User: An arginine on one helix stands out in this site, where a nanobody meets it with a leucine, a tyrosine and a glutamate. The target is an ABC transporter substrate-binding protein from Nitrospiraceae.

Target: MVVVKSTIDEVIRLVTDEQLKSPEQLSHRRQLLEEAIGKHFDFEEMAKRSLAAHWKGRKRADHEKFVNLFQSLLSKTYAGKIENYSGETVNYLKERLKDGYAEVQTTIVSPKTEITLDYRLLVKDDNWQVYDVVVDGVSLVKNYRVQFDRIIRDSSYEELVKTLREKSEEITAP

Starting nanobody: QVQLQESGGGLVQPGGSLRLSCAASGTILFNYPNGWYRQAPGKERELVAYIYSSGGTEYAESVEGRFTISRDNVKNTLYLQMNSLKPEDTAMYYCRDGMSNSWGQGTQVTVSS

Predicted structure:
């Protein structure tokens, strides 16, 4: 799958660029990484699938706020891991395509670890976009769906929004 | 280096108005949700107003209808317009950068007759 490989190659280029590694360039590099990833990741679709049945019946303004919080939380949670890239090898194992969906199976290998990353994509307007990542067999979307459903059922949608804001505020900058 | 500079605080009579500003460097404030917070003596810091990258806003119940959060993307500056100020609004006011979670140094607002 060309989209997954091109995105990973660009991310590796950005994180290995010596001109971007200085302390004064960290915010700029983060912005470039977010732009590169955001080009081929459909955060609205990820958020929609993570809210599942709770997405329907909410106003467009609520969707926009939630997608913004969700994207910022994901970026802050995983950007540090991406920026700590230290020469790991990415292996592209399998591709599967069916009915406007695709799955690209990869591994990330270092001397001491091997992590499976599977990308799930859909096509919108002739553009393939990632809507889920499966990390060592655990779907990010499914994992968030369980957590979000529990919070909404036990409390409220407003409590979920507050919880996501607070979690994002706990994650410190690089 | 992310740097945040709050300004616009001061002493004002009840019913008065102030406009707080938070100028940022080293980040693009509006790529992440951001907000204004306040802390009165002996109390926990609390969210006052919040603005999303899309422009949507949220307010604490105690300030709704009186305070307005806004932004200027060109100046990379976050604002808080505070109207109909009450003694209960007396606090140190802080802005926060959503990407870095950095705080400014704060600006004091004192509402007293």
């Amino acid at each position: 799958m060309v989209v997954v490989k091109s995105t990973i190659d660009e991310v590796i280029r950005l994180v290995t660029d010596e001109q971007l590694k200085s302390p004064e360039q960290l915010s700029h590099r983060r912005q470039l990484l977010e732009e590169a990833i955001g080009k081929h990741f459909d955060f609205e679709e990820m958020a929609k699938r993570s809210l599942a049945a709770h997405w329907k019946g909410r106003k467009r303004a609520d969707h926009e706020k939630f997608v913004n919080l969700f994207q910022s939380l994901l970026s802050k949670t995983y950007a540090g891991k991406i920026e700590n890239y230290s020469g790991e090898t990415v292996n592209y194992l399998k591709e599967r395509l069916k009915d406007g969906y695709a799955e690209v199976q990869t591994t990330i290998v270092s001397p001491k670890t091997e992590i499976t990353l599977d990308y799930r994509l859909l096509v919108k307007d002739d553009n393939w976009q990632v809507y889920d990542v499966v990390v060592d067999g655990v779907s990010l979307v499914k994992n968030y769906r369980v957590q979000f459903d529990r919070i909404i059922r036990d409390s409220s949608y407003e409590e979920l929004v507050k919880t996501l804001r607070e979690k994002s505020e706990e994650i410190t900058a690089p | 280096q992310v740097q945040l500079q709050e300004s616009g605080g001061g002493l004002v009579q009840p019913g008065g108005s102030l406009r707080l500003s938070c100028a940022a460097s080293g980040t693009i404030l509006f790529n992440y949700p951001n907000g204004w917070y306040r802390q009165a003596p002996g109390k926990e810091r609390e969210l006052v107003a919040y603005i999303y990258s899309s422009g949507g806003t949220e307010y604490a119940e105690s300030v709704e209808g009186r305070f307005t959060i806004s932004r200027d993307n060109v100046k990379n500056t976050l604002y808080l317009q505070m109207n109909s100020l009450k003694p209960e609004d007396t606090a140190m006011y802080y802005c926060r950068d959503g990407m870095s979670n950095s705080w400014g140094q704060g600006t004091q607002v004192t509402v007293s007759s």

How are variants of this binder judged?

Advisor: Every verdict on binding rests on scoring a predicted interface, so structures and outcomes alike are computed, not measured. Each variant is compared with the parent, the best design so far. Your arginine is the target's R165, met by the binder's L47, Y50 and E58. Numbering runs sequentially along each chain and follows no antibody scheme.

User: The binder's P33 rests against the target's N68, L69 and S72, E58 pairs with R165, and M99 lies against the target's S27 and R30. What do P33N, E58L and M99Q together do to the interaction?

Advisor: They are predicted to loosen it greatly, leaving no reliable pose. Losing a rigid proline or a salt bridge could be responsible, but the changes cannot be separated.

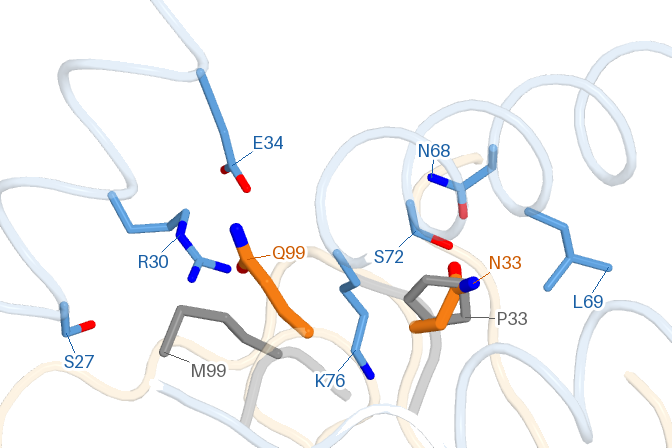
P33N and M99Q are overlaid on the parent's pose near target S27, R30, N68 and S72, with old side chains gray, new ones orange and target residues blue. These views use one predicted model apiece and draw its polar contacts as dashes; a bond that most other predictions lack is treated as absent in the text.

User: In CDR3, the backbone of G98 hydrogen-bonds to the target's K76. Does G98N favour binding or disfavour it?

Advisor: Neither, the prediction suggests. N98 keeps that bond and leans on the target's E169, but the binder's R96 loses its salt bridge to E169 and some CDR1 contacts go. Gains and losses may cancel, and the parent stays.

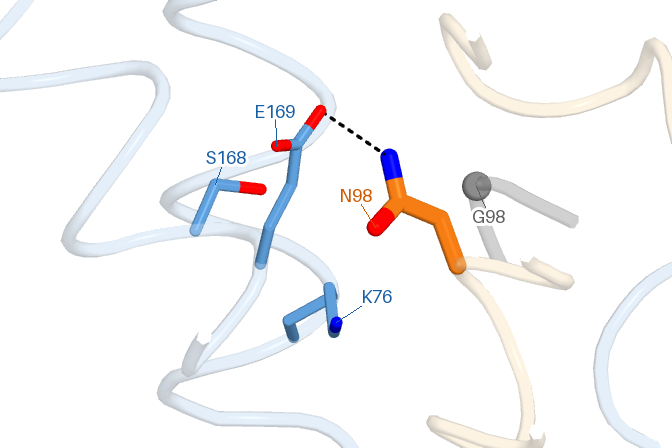
G98N is shown with target K76, S168 and E169.

User: Nearby, S100 only grazes the target's T172 and A173. If S100K were made, would binding suffer?

Advisor: No, it is expected to hold steady. K100 finds no lasting partner, so this position probably contributes little. The change is not kept.

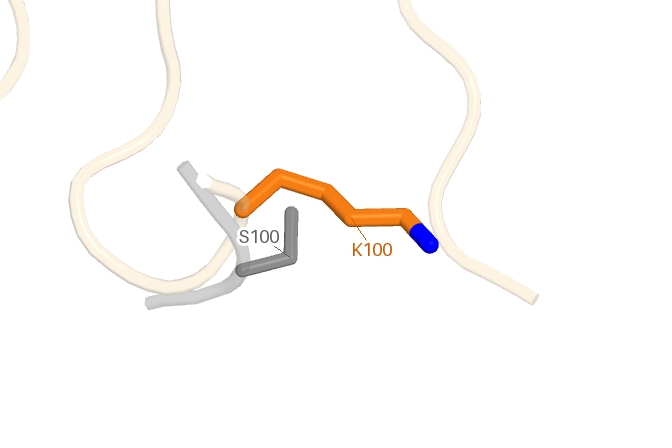
S100K is shown with the parent overlaid on the variant's pose and no target residue close enough to draw.

User: Y32 in CDR1 hydrogen-bonds to the target's E34 and S75, and S53 in CDR2 to its N68. With Y32W and S53Q, would the binder hold on more firmly?

Advisor: No, far less firmly in the model, which finds no dependable placement. Tryptophan may be too bulky for the tyrosine's spot, though this pair alone cannot assign blame.

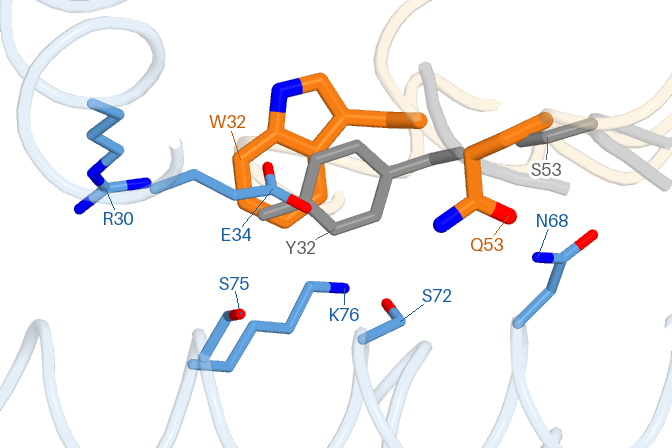
Y32W and S53Q are shown with target E34, N68, S72 and S75.

User: Y50 in CDR2 lies against the target's R165. Does Y50Q make it bind better?

Advisor: No, predicted binding is far worse, and no convincing complex forms. An aromatic ring offers arginine a broad, electron-rich face, which a flexible glutamine probably cannot replace.

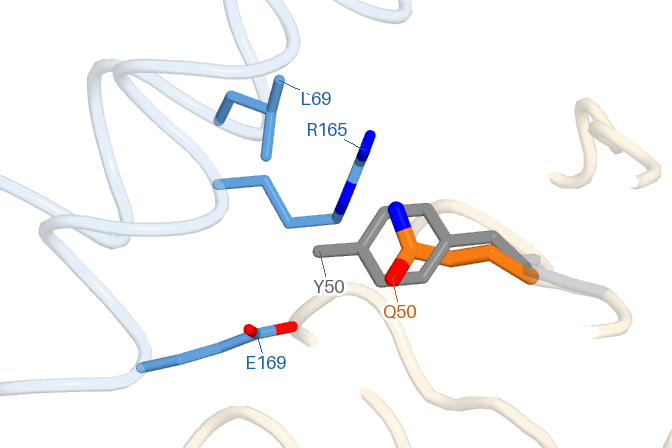
Y50Q is overlaid on the parent's pose beside target L69, R165 and E169.

User: I28 in CDR1 touches the target's Q31, Y50 its R165, and M99 its S27 and R30. Say what I28T, Y50S and M99P do to the interaction.

Advisor: They loosen the modelled interaction severely, and the pose becomes uncertain. Removing the Y50 ring may be enough, given Y50Q, although proline could also distort CDR3.

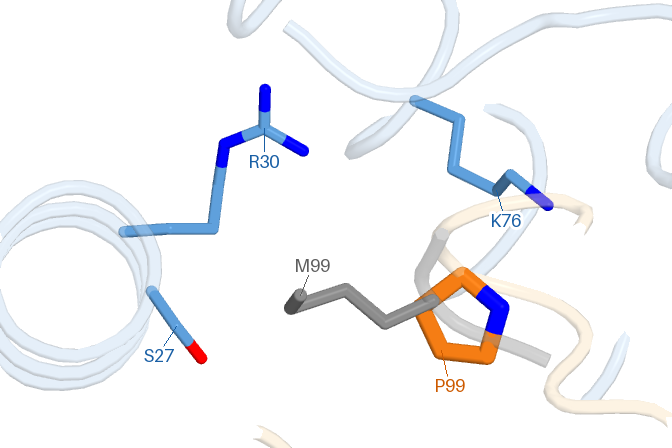
M99P is overlaid on the parent's pose near target S27, R30 and K76.

User: P33 sits against the target's N68, L69 and S72, while R96 in CDR3 forms a salt bridge with its E169. Do P33T and R96K favour binding or disfavour it?

Advisor: They strongly disfavour it, by prediction, and leave no trustworthy pose. Threonine lacks proline's backbone constraint, and lysine keeps arginine's charge without its spread of hydrogen-bond donors. Either could matter.

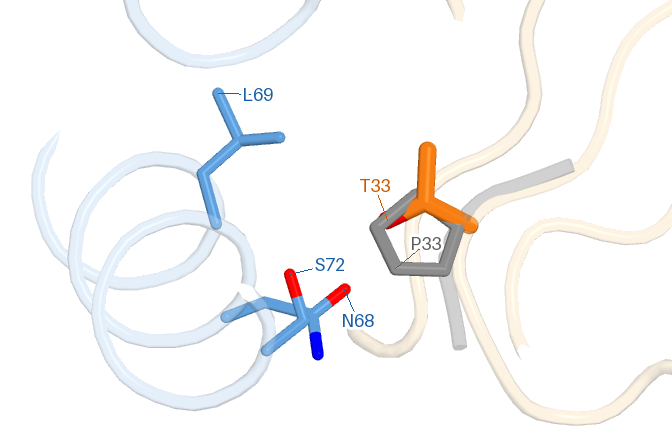
P33T is overlaid on the parent's pose beside target N68, L69 and S72.

User: I28 contacts the target's Q31, Y32 bonds to its E34 and S75, and S53 to its N68. Would binding suffer with I28S, Y32F and S53T?

Advisor: Yes, computed binding suffers badly, with no settled arrangement. Phenylalanine lacks tyrosine's hydrogen-bonding hydroxyl, a plausible cause that this variant does not isolate. The starting design is still the parent.

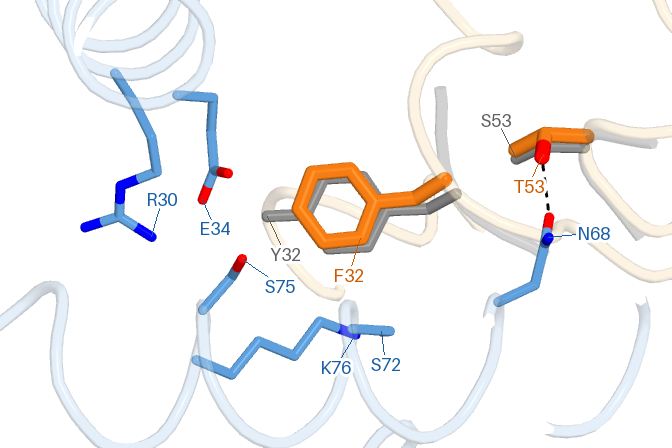
Y32F and S53T are shown with target E34, N68, S72 and S75.

User: E58 in CDR2 forms a salt bridge with the target's R165. Would E58D give a firmer hold?

Advisor: Yes, a firmer one is predicted. D58 pairs with the target's K65, so the shorter acid seems to place its charge better in this basic patch. This variant becomes the parent.

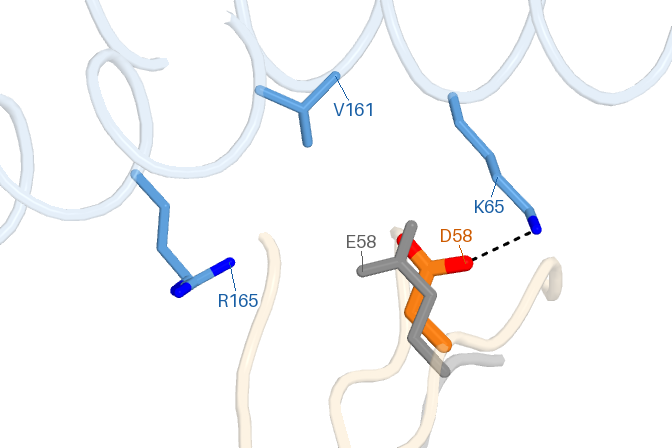
E58D is shown with target K65, V161 and R165.

User: N31 in CDR1 just brushes the target's Q31, and S53 hydrogen-bonds to its N68. Do N31R and S53Q make it bind better?

Advisor: Yes, predicted binding goes up, and both carry forward. R31 forms salt bridges with the target's E34 and E35, while Q53 holds its N68 and reaches its S72. The binder's S54 also bonds to N68. Matching charge and longer reach may both help. Since Q53 is tolerated here, Y32W looks the likelier culprit in the earlier pair.

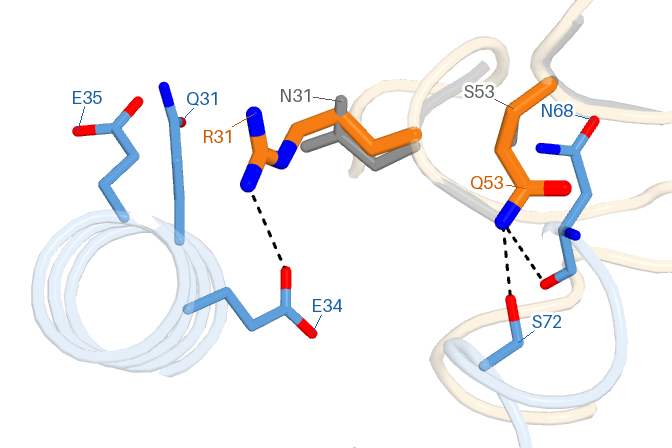
N31R and S53Q are shown with target Q31, E34, E35, N68 and S72.

User: In this parent, I28 skims the target's Q31, S100 skims its A173, and the G98 backbone bonds to its K76. What do I28Q, G98A and S100V do to the interaction?

Advisor: They tighten it in the model, giving a new parent. Q28 hydrogen-bonds to Q31, A98 keeps the backbone bond, and V100 hardly reaches K76. The binder's framework Y37 gains a bond to the target's E166, while Y32 loses several contacts, including its bond to the target's S75. The added bonds or a stiffer CDR3 could explain the gain, but no single change can take credit.

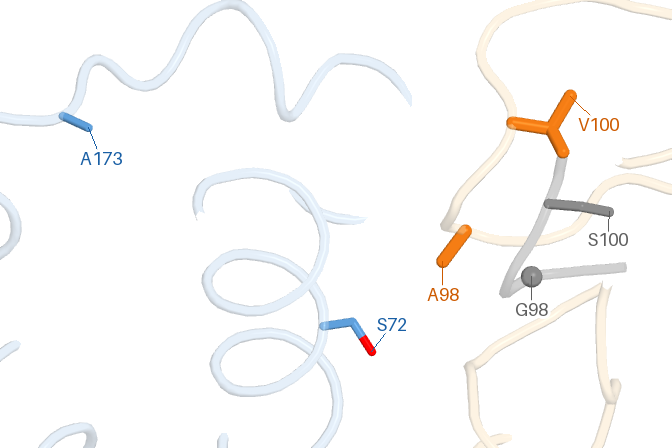
G98A and S100V are shown with target S72 and A173.

User: Given that V100 has only that faint contact with the target's K76, does V100F favour binding or disfavour it?

Advisor: It disfavours binding, as computed, so valine stays. F100 merely grazes the target's R30, and the binder's N101 loses its hydrogen bond to K76. The rigid ring may unsettle the loop without gaining a useful contact.

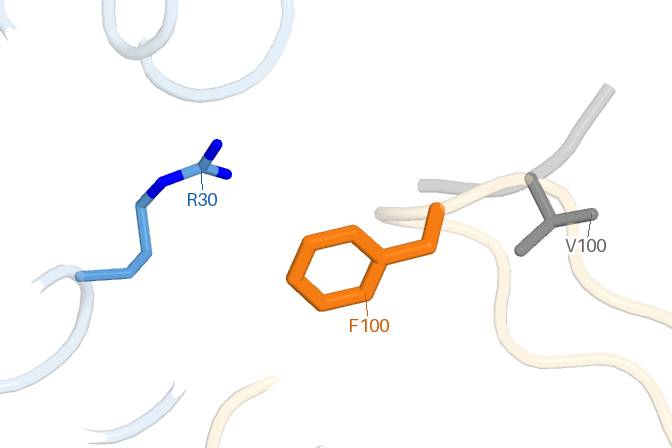
V100F is shown with target R30.

User: In CDR1, G26 and F30 lightly touch the target's S27 and Q31 respectively, and P33 rests on its L69 and S72. If G26D, F30W and P33D were made, would binding suffer?

Advisor: Yes, it is expected to suffer greatly. The binder shifts, with W30 against the target's L26, S27 and R30, D33 bonded to its S72, and D26 lacking a steady partner. R31 and Y32 lose their bonds to the target's E34, which probably outweighs the new contacts.

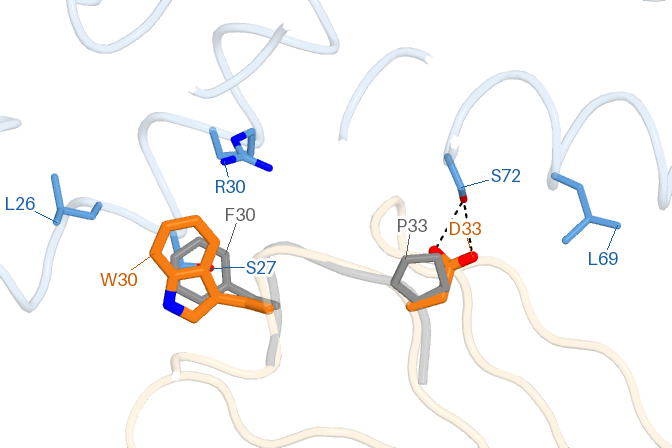
P33D and F30W are shown near target L26, S27, R30, L69 and S72, with the parent overlaid on the variant's pose.

User: Y52 in CDR2 nestles against the target's K65, N68 and L69 and hydrogen-bonds to its R165. With Y52F, would the binder hold on more firmly?

Advisor: No, much less firmly by prediction, and no credible pose emerges. Only the hydroxyl is removed, which suggests that its bond to R165 is an important anchor.

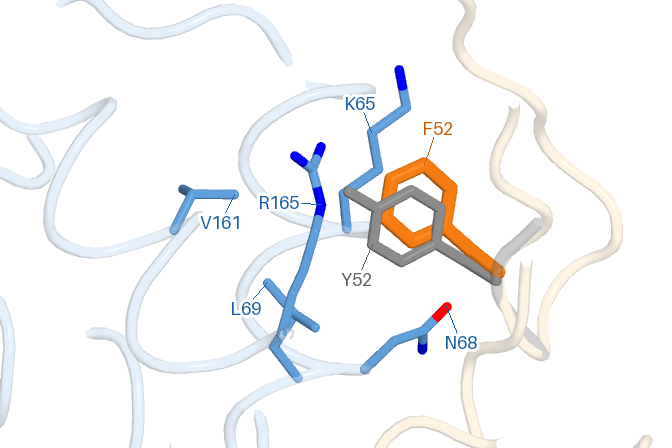
Y52F is overlaid on the parent's pose beside target K65, N68, L69 and R165.

User: R96 now hydrogen-bonds to the backbone of the target's E166. Does R96H make it bind better?

Advisor: No, modelled binding is far worse. H96 scarcely touches the target's R165, and the binder's A98 and N101 both lose their bonds to the target's K76. Histidine, shorter and mostly neutral, probably cannot hold CDR3 in place.

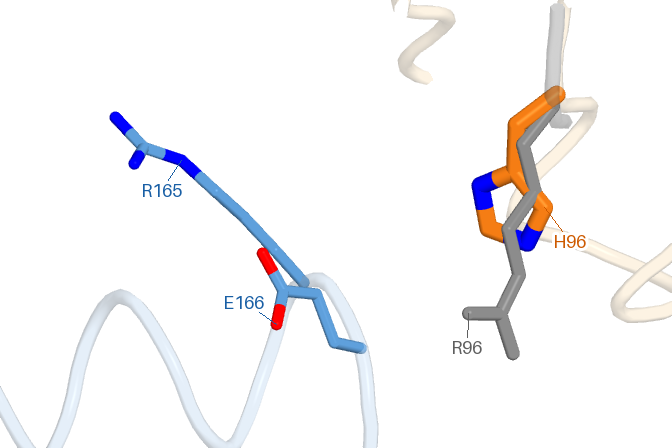
R96H is shown with target R165 and E166.

User: Which design ranks highest overall?

Advisor: The one carrying I28Q, N31R, S53Q, E58D, G98A and S100V. It is predicted to bind far better than the start, with a confidently modelled interface.

Its sequence: QVQLQESGGGLVQPGGSLRLSCAASGTQLFRYPNGWYRQAPGKERELVAYIYQSGGTDYAESVEGRFTISRDNVKNTLYLQMNSLKPEDTAMYYCRDAMVNSWGQGTQVTVSS

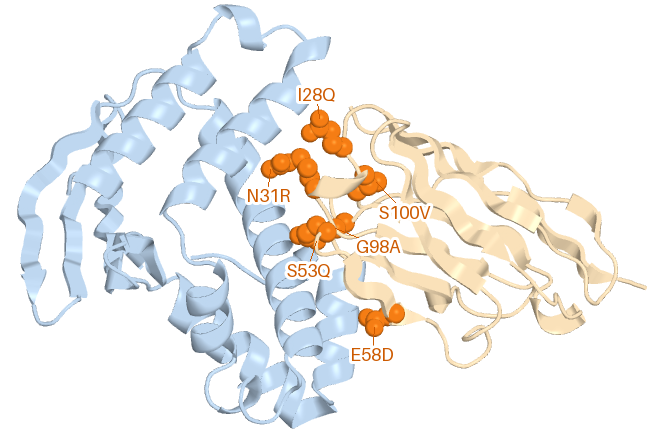
The whole final complex is shown with the target pale blue, the binder pale orange and the side chains that differ from the start as orange spheres.

User: What does this target want from a binder?

Advisor: Around the target's K65 and R165, the predictions favour an aromatic ring at binder position 50, a tyrosine with its hydroxyl at 52 and a short acid at 58. They also favour arginine at 96, reaching the backbone of the target's E166. Single changes support each of these.

Grouped changes point, less certainly, to a positive side chain at 31 facing the target's E34 and E35, glutamines at 28 and 53 for hydrogen bonds, and keeping Y32 and P33. In CDR3, the favoured design has a small alanine at 98 and a modest valine at 100, with A98 and N101 bonded to the target's K76. The predictions argue against phenylalanine at 100, stripping the ring or hydroxyl from the tested interface tyrosines, and remodelling CDR1 in ways that pull it off the target's E34.